Biochemist: What surface does the binder cover on this STAS/SEC14 domain-containing protein from a BD1-7 clade bacterium?

Structural biologist: A largely hydrophobic one, where helices flank a pocket lined partly by strands. All structures and outcomes here are computed predictions, not measurements.

Biochemist: Here is the target: MLVKIDLGIADNLAYSWSGRISEDDMLRVLTDIRNATADDRKISFYQEIHSFDGIELDALVEKIRLLFDISIRHFKTIVLVTDKKWMHKLALIEDRLFQNVSIQCFSSDKKADAHAFIKAQ

And the starting binder: MFFLFSKATQKFVKALKDGGFSSKKQQKLIQKFASKMLKALQRAADDDDDDLFDEDELLEEMIKLIKEAQ

Structure prediction before any mutation:
Amino acid sequence: MLVKIDLGIADNLAYSWSGRISEDDMLRVLTDIRNATADDRKISFYQEIHSFDGIELDALVEKIRLLFDISIRHFKTIVLVTDKKWMHKLALIEDRLFQNVSIQCFSSDKKADAHAFIKAQ
Amino acid sequence: MFFLFSKATQKFVKALKDGGFSSKKQQKLIQKFASKMLKALQRAADDDDDDLFDEDELLEEMIKLIKEAQ
């Protein structure tokens, strides 16, 4: 299930995910990313992961296809809120790789800190 | 969705752009790489063990796919 969130900040996309990630859910988010980064604009990107029951193969295919057009340089800040250890590890790996973007992962009990962090960027 | 820019995925996209593959071949390679990524994500999610996700292993699978396609 995908729910769009409004954090009340400019140039931001925010979502809440639970359960299984479908192709349709992924396409909605990817369309929003394409629109928000048009004309070489930079955005911040916020995600909460409440549960993860897998992802459709076609959703991953569409995510990969996005990267033909969109790069890390279109993002200034990426924030993830989750209690999944493997997601924390992935966020650390990506933050180490990309010097010009801040990638931070917060546990669910630090959600207010995550909101404060992304609003300060 | 939350890890749009993984190292393995970005290297894969660059290899497809540079490799001179037909559109049909690119689509097939994208599906194969997505399947390997899905398996890695499902293993990590099933155990929630940060030692089970190995981006270097995914990079090696990407290299094999590109090599075999050339």

How do they meet?

Structural biologist: The binder's N-terminal loop reaches into the pocket, while its first two helices cover target residues including Leu60, Ile64, Phe68 and Trp86.

Biochemist: What do the binder mutations Phe2Tyr and Ile30Leu do?

Structural biologist: Computed binding goes down. Phe2 lies against target Leu80, Trp86 and Met87, whereas tyrosine only grazes the target, perhaps because its hydroxyl is costly to bury. In helix 2, leucine trades target Phe68 for Arg65, so either mutation could matter.

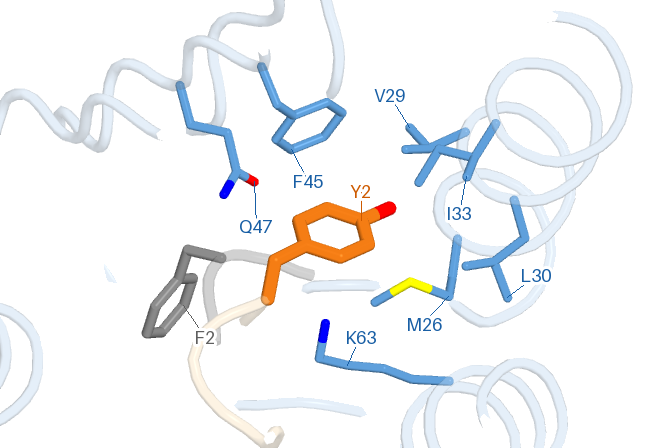
Phe2Tyr near target Phe45, Gln47 and Lys63, with the old side chain gray, the new one orange and target residues blue. Only one of the repeated predictions is pictured each time, with dashes for its possible hydrogen bonds; some don't hold up in repeat predictions, and the text doesn't count them.

Biochemist: And Leu4Phe with Phe33Pro?

Structural biologist: That mutant is far inferior by the score, with no reliable pose. Leu4 originally touches target Lys63 and Phe75, and Phe33 touches Ile64. Proline may disrupt helix 2, though the bulkier loop residue could also contribute.

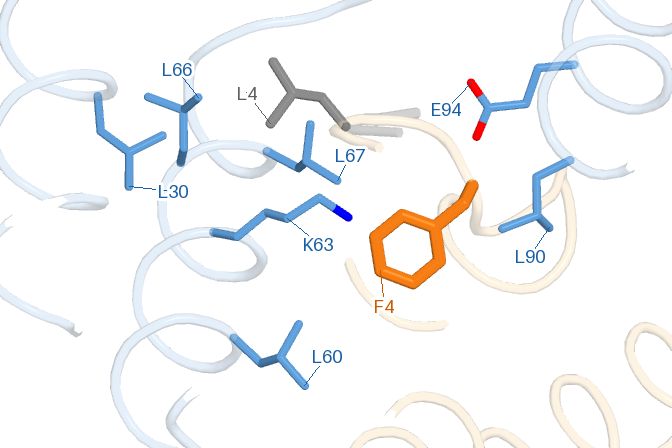
Leu4Phe laid onto the earlier pose, near target Lys63, Leu66 and Leu67.

Biochemist: What about Phe5Leu and Ala45Asp?

Structural biologist: Computed binding hardly moves. Position 5 exchanges broad hydrophobic packing for a backbone hydrogen bond to target Glu94. Asp45, in helix 2, adds a salt bridge to target Lys84 and a hydrogen bond to Trp86. Gains and losses may cancel.

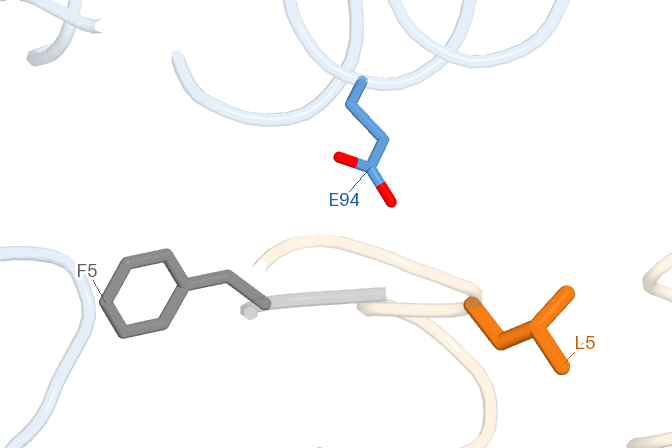
Phe5Leu beside target Glu94, with the old binder laid onto the new pose.

Biochemist: How do Ser6Leu and Leu16Ile, both in helix 1, fare?

Structural biologist: They are predicted to be helpful, making this the best design so far. Ser6 only brushes target Glu94, while Leu6 hydrogen-bonds to it through the backbone. Position 16 stays against target Phe68. The new bond may help, but neither mutation is isolated.

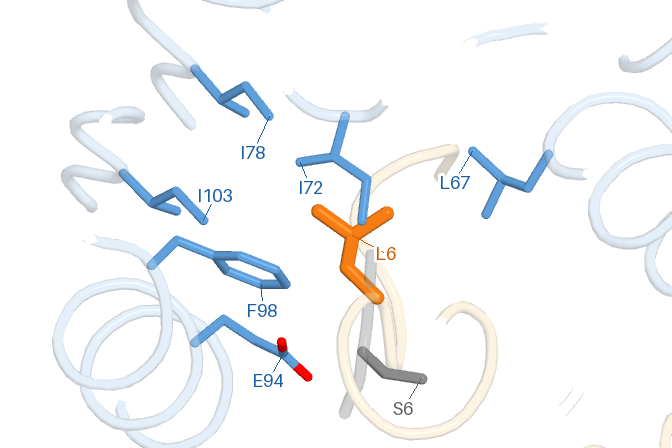
Ser6Leu near target Ile72, Glu94 and Phe98.

Biochemist: Suppose that design takes Thr9Asp and Asp51Lys?

Structural biologist: Computed binding drops sharply, and the placement becomes uncertain. Thr9 rests on target Leu67, an awkward neighbor for a carboxylate. Loop residue Asp51 lies near target Lys89, which could repel a lysine.

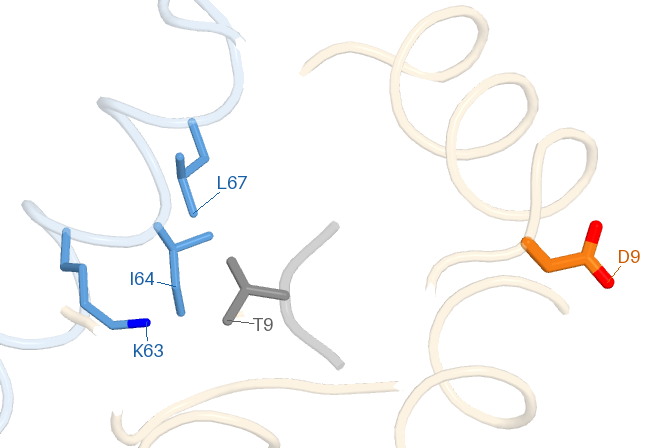
Thr9Asp laid onto the earlier pose, near target Lys63, Ile64 and Leu67.

Biochemist: And Leu6Arg with Ala44Leu?

Structural biologist: The mutant is expected to be a much weaker binder. Yet Arg6 gains a salt bridge to target Glu94 and touches Ile72, Phe98 and Ile103, while position 44 in helix 2 still meets Trp86. The contacts don't explain the drop, though burying charge or adding bulk could be costly.

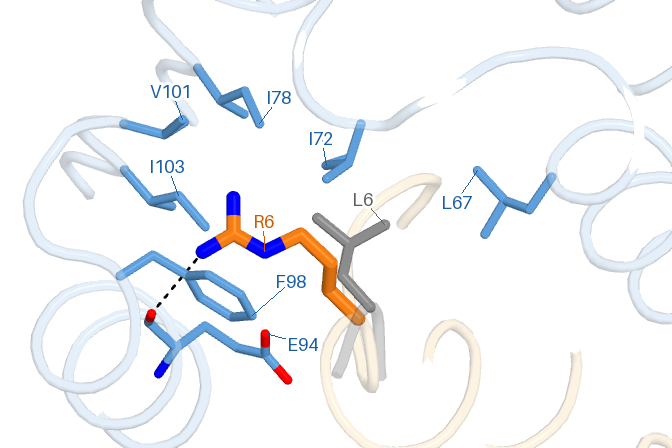
Leu6Arg among target Ile72, Glu94, Phe98 and Ile103.

Biochemist: What happens with Lys7Phe in helix 1 and Leu38Gln in helix 2?

Structural biologist: Computed binding goes up, and both carry forward. Lys7 touches target Leu97; phenylalanine also reaches Phe98, with a backbone hydrogen bond to Glu94. Gln38 keeps leucine's packing on target Leu57 and Leu60, and its amide hydrogen-bonds to the Ile55 backbone. Both look well matched to their surroundings.

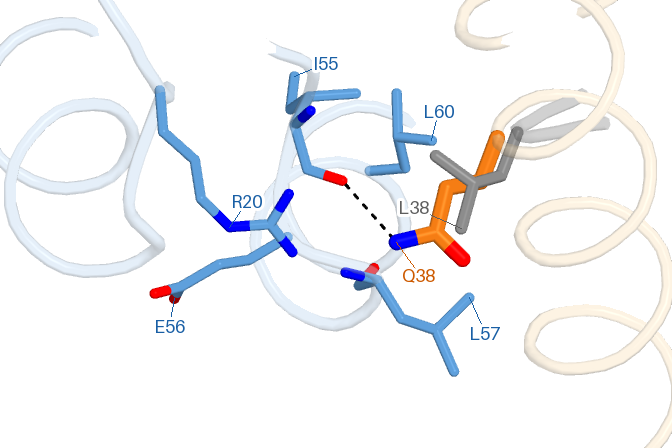
Leu38Gln beside target Ile55, Leu57 and Leu60.

Biochemist: Then Gln38Asn, Asp50Leu and Glu55Asp?

Structural biologist: Together they are predicted to be very harmful, leaving no dependable pose. Asparagine may be too short to do glutamine's work. Loop residue Asp50 had a backbone hydrogen bond to target Lys89, and position 55 in helix 3 had sat by target Glu94, a like charge that aspartate retains. The cause is unresolved.

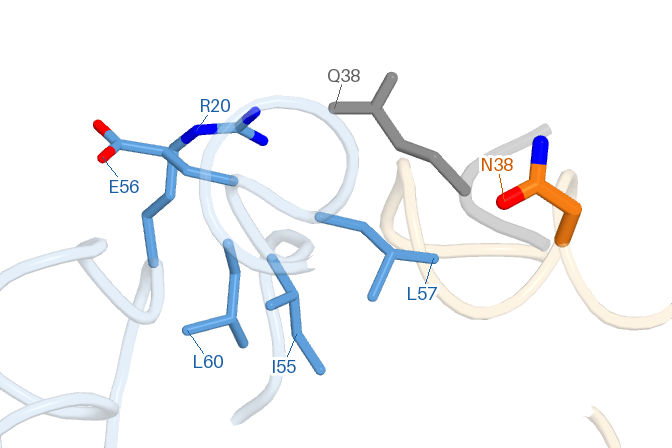
Gln38Asn with target Ile55, Leu57 and Leu60.

Biochemist: How about Met1Trp and Gln27Tyr?

Structural biologist: By the score, that is far inferior. Met1 fits among target Trp17, Ile21, Ile49, Phe52 and Met87, but tryptophan keeps only Trp17 and Ile21 of these, and binder Phe2 loses contacts too. Position 27 in helix 2 stays peripheral. The pocket may prefer a flexible chain at the tip.

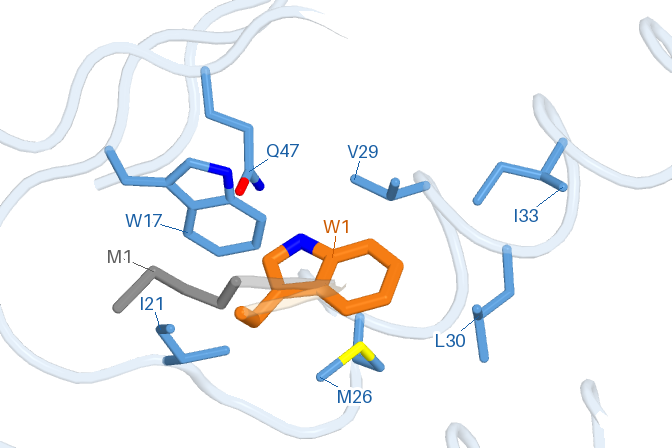
Met1Trp near target Trp17, Ile21 and Gln47.

Biochemist: What of Phe5Ile, Leu41Ala and Glu55Tyr?

Structural biologist: Computed binding falls steeply, with no trustworthy pose. In the best design so far, Phe5 touches target Leu90, and Leu41 in helix 2 fills the space between target Phe52, Leu60 and Trp86. Alanine could leave a cavity there, though the other mutations may share responsibility.

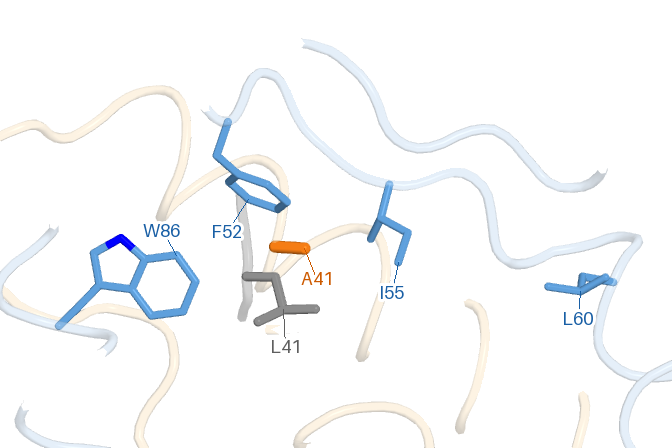
Leu41Ala among target Phe52, Leu60 and Trp86.

Biochemist: And Phe2Tyr with Leu41Phe and Asp48Trp?

Structural biologist: A much weaker binder is expected. Phe2 by now nestles among target Leu30, Ile33, Phe45, Leu66 and Phe75, whereas tyrosine meets only Met26, again suggesting an unwelcome hydroxyl. Phe41 keeps leucine's partners and adds target Ile55. In the loop, Trp48 loses aspartate's hold on target Lys84 and the Lys85 backbone.

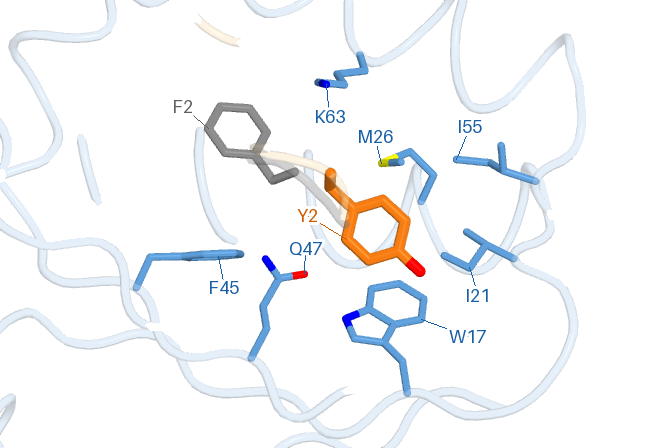
Phe2Tyr near target Met26, Phe45 and Gln47.

Biochemist: What do Phe7Gln and Gln27Trp give?

Structural biologist: The pair is predicted to be harmless, without benefit, so neither is kept. Gln7 retains target Leu97 but loses Phe98 and the Glu94 bond. Trp27 settles against target Val61 and Arg65, and binder Gln10 picks up Phe98, which may compensate.

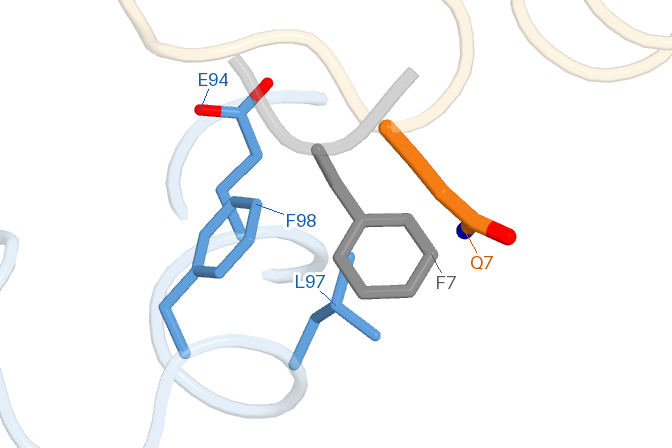
Phe7Gln beside target Glu94, Leu97 and Phe98.

Biochemist: And Leu52Phe with Glu55Ile?

Structural biologist: Computed binding goes down a long way. Loop position 52 makes no lasting contact either way. Ile55 removes the like charge near target Glu94 and touches Leu90, which sounds favorable, but the pose shifts and binder Phe2 loses target Leu66, Phe75 and its backbone bond to Gln47. That rearrangement may outweigh any local gain.

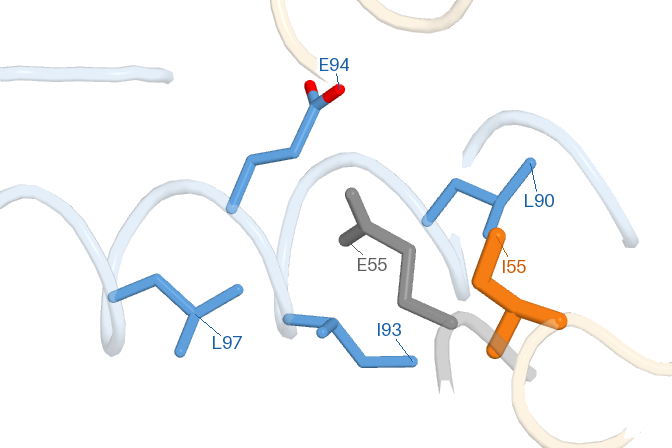
Glu55Ile near target Leu90, Glu94 and Leu97.

Biochemist: How does Gln38Trp do alongside Ala44Leu?

Structural biologist: It is far inferior by the score, and no convincing pose emerges. Tryptophan may be too large for glutamine's place by target Ile55, Leu57 and Leu60. Both mutants carrying Leu44 fare badly, hinting that target Trp86 leaves little room, though that mutation never appears alone.

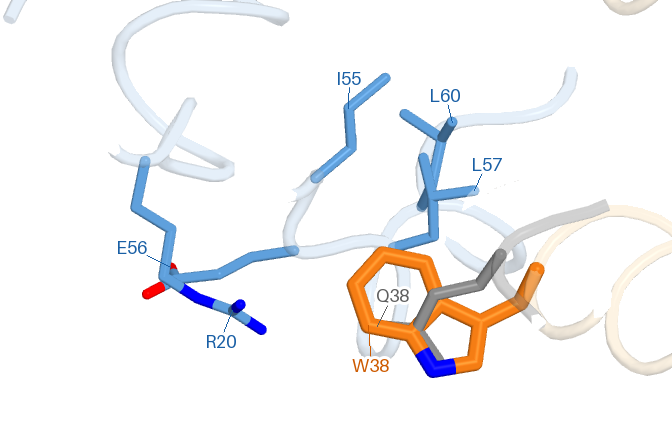
Gln38Trp with target Ile55, Leu57 and Leu60.

Biochemist: What about Phe3Ile, Val13Trp and Gln27Asp?

Structural biologist: These are predicted to be very harmful. Phe3 spans target Leu80, Met87 and Leu90, while isoleucine touches only Ile78. Trp13 trades target Leu67 for Ile64, and binder Ile16, Lys17 and Ile30 lose contacts with target Phe68, suggesting that the large ring displaces them. Asp27's new salt bridge to target Arg65 evidently doesn't compensate.

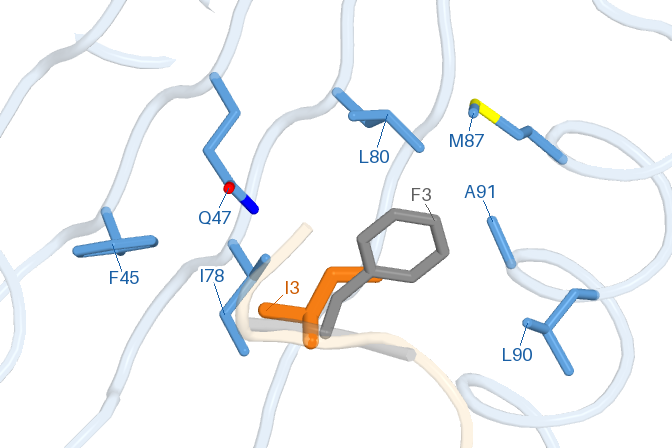
Phe3Ile among target Ile78, Leu80, Met87 and Leu90.

Biochemist: And Leu4Pro, Gln31Arg and Leu41Ile?

Structural biologist: This mutant is expected to be a stronger binder, and all three are kept. Pro4 gives up target Trp86 but preserves the backbone bond to Lys63, perhaps stiffening the loop. In helix 2, Gln31 only skims the target, whereas Arg31 lies on Leu57 and forms a salt bridge with Asp58. Ile41 retains target Phe52, Leu60 and Trp86. The credit can't be divided.

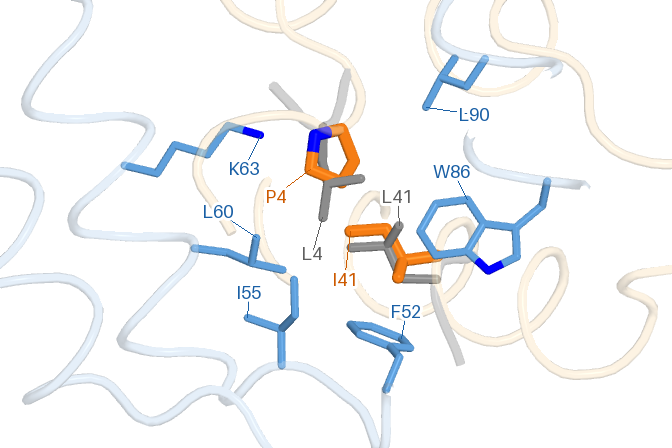
Leu41Ile and Leu4Pro with target Phe52, Leu60, Lys63 and Trp86.

Biochemist: Which design is best overall?

Structural biologist: That one, combining Leu4Pro, Ser6Leu, Lys7Phe, Leu16Ile, Gln31Arg, Leu38Gln and Leu41Ile. Its computed binding is far above the start's, with a confidently predicted interface.

Its sequence is: MFFPFLFATQKFVKAIKDGGFSSKKQQKLIRKFASKMQKAIQRAADDDDDDLFDEDELLEEMIKLIKEAQ

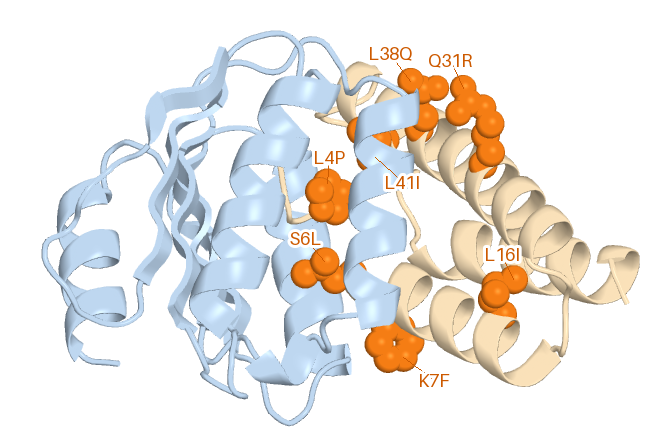
The final complex, with the target pale blue, the binder pale orange and side chains that differ from the start as orange spheres.

Biochemist: So what does this target want from a binder?

Structural biologist: The predictions favor flexible Met1 and aromatic, nonpolar Phe2 and Phe3 in the pocket, with hydrophobic residues at 6 and 7 near target Phe98. Aliphatic side chains at binder positions 13, 16 and 30 cover target Phe68, and a medium-sized one at 41 and alanine at 44 meet target Trp86. Polar partners suit the edges: binder Gln38 for the target's Ile55 backbone, Arg31 for Asp58, and the loop aspartates for Lys85 and Lys89.

The predictions disfavor tyrosine at binder position 2, large rings at 1, 13 and 38, charge at 6 or 9, and proline within helix 2. Since the mutations come in groups, each preference is an inference.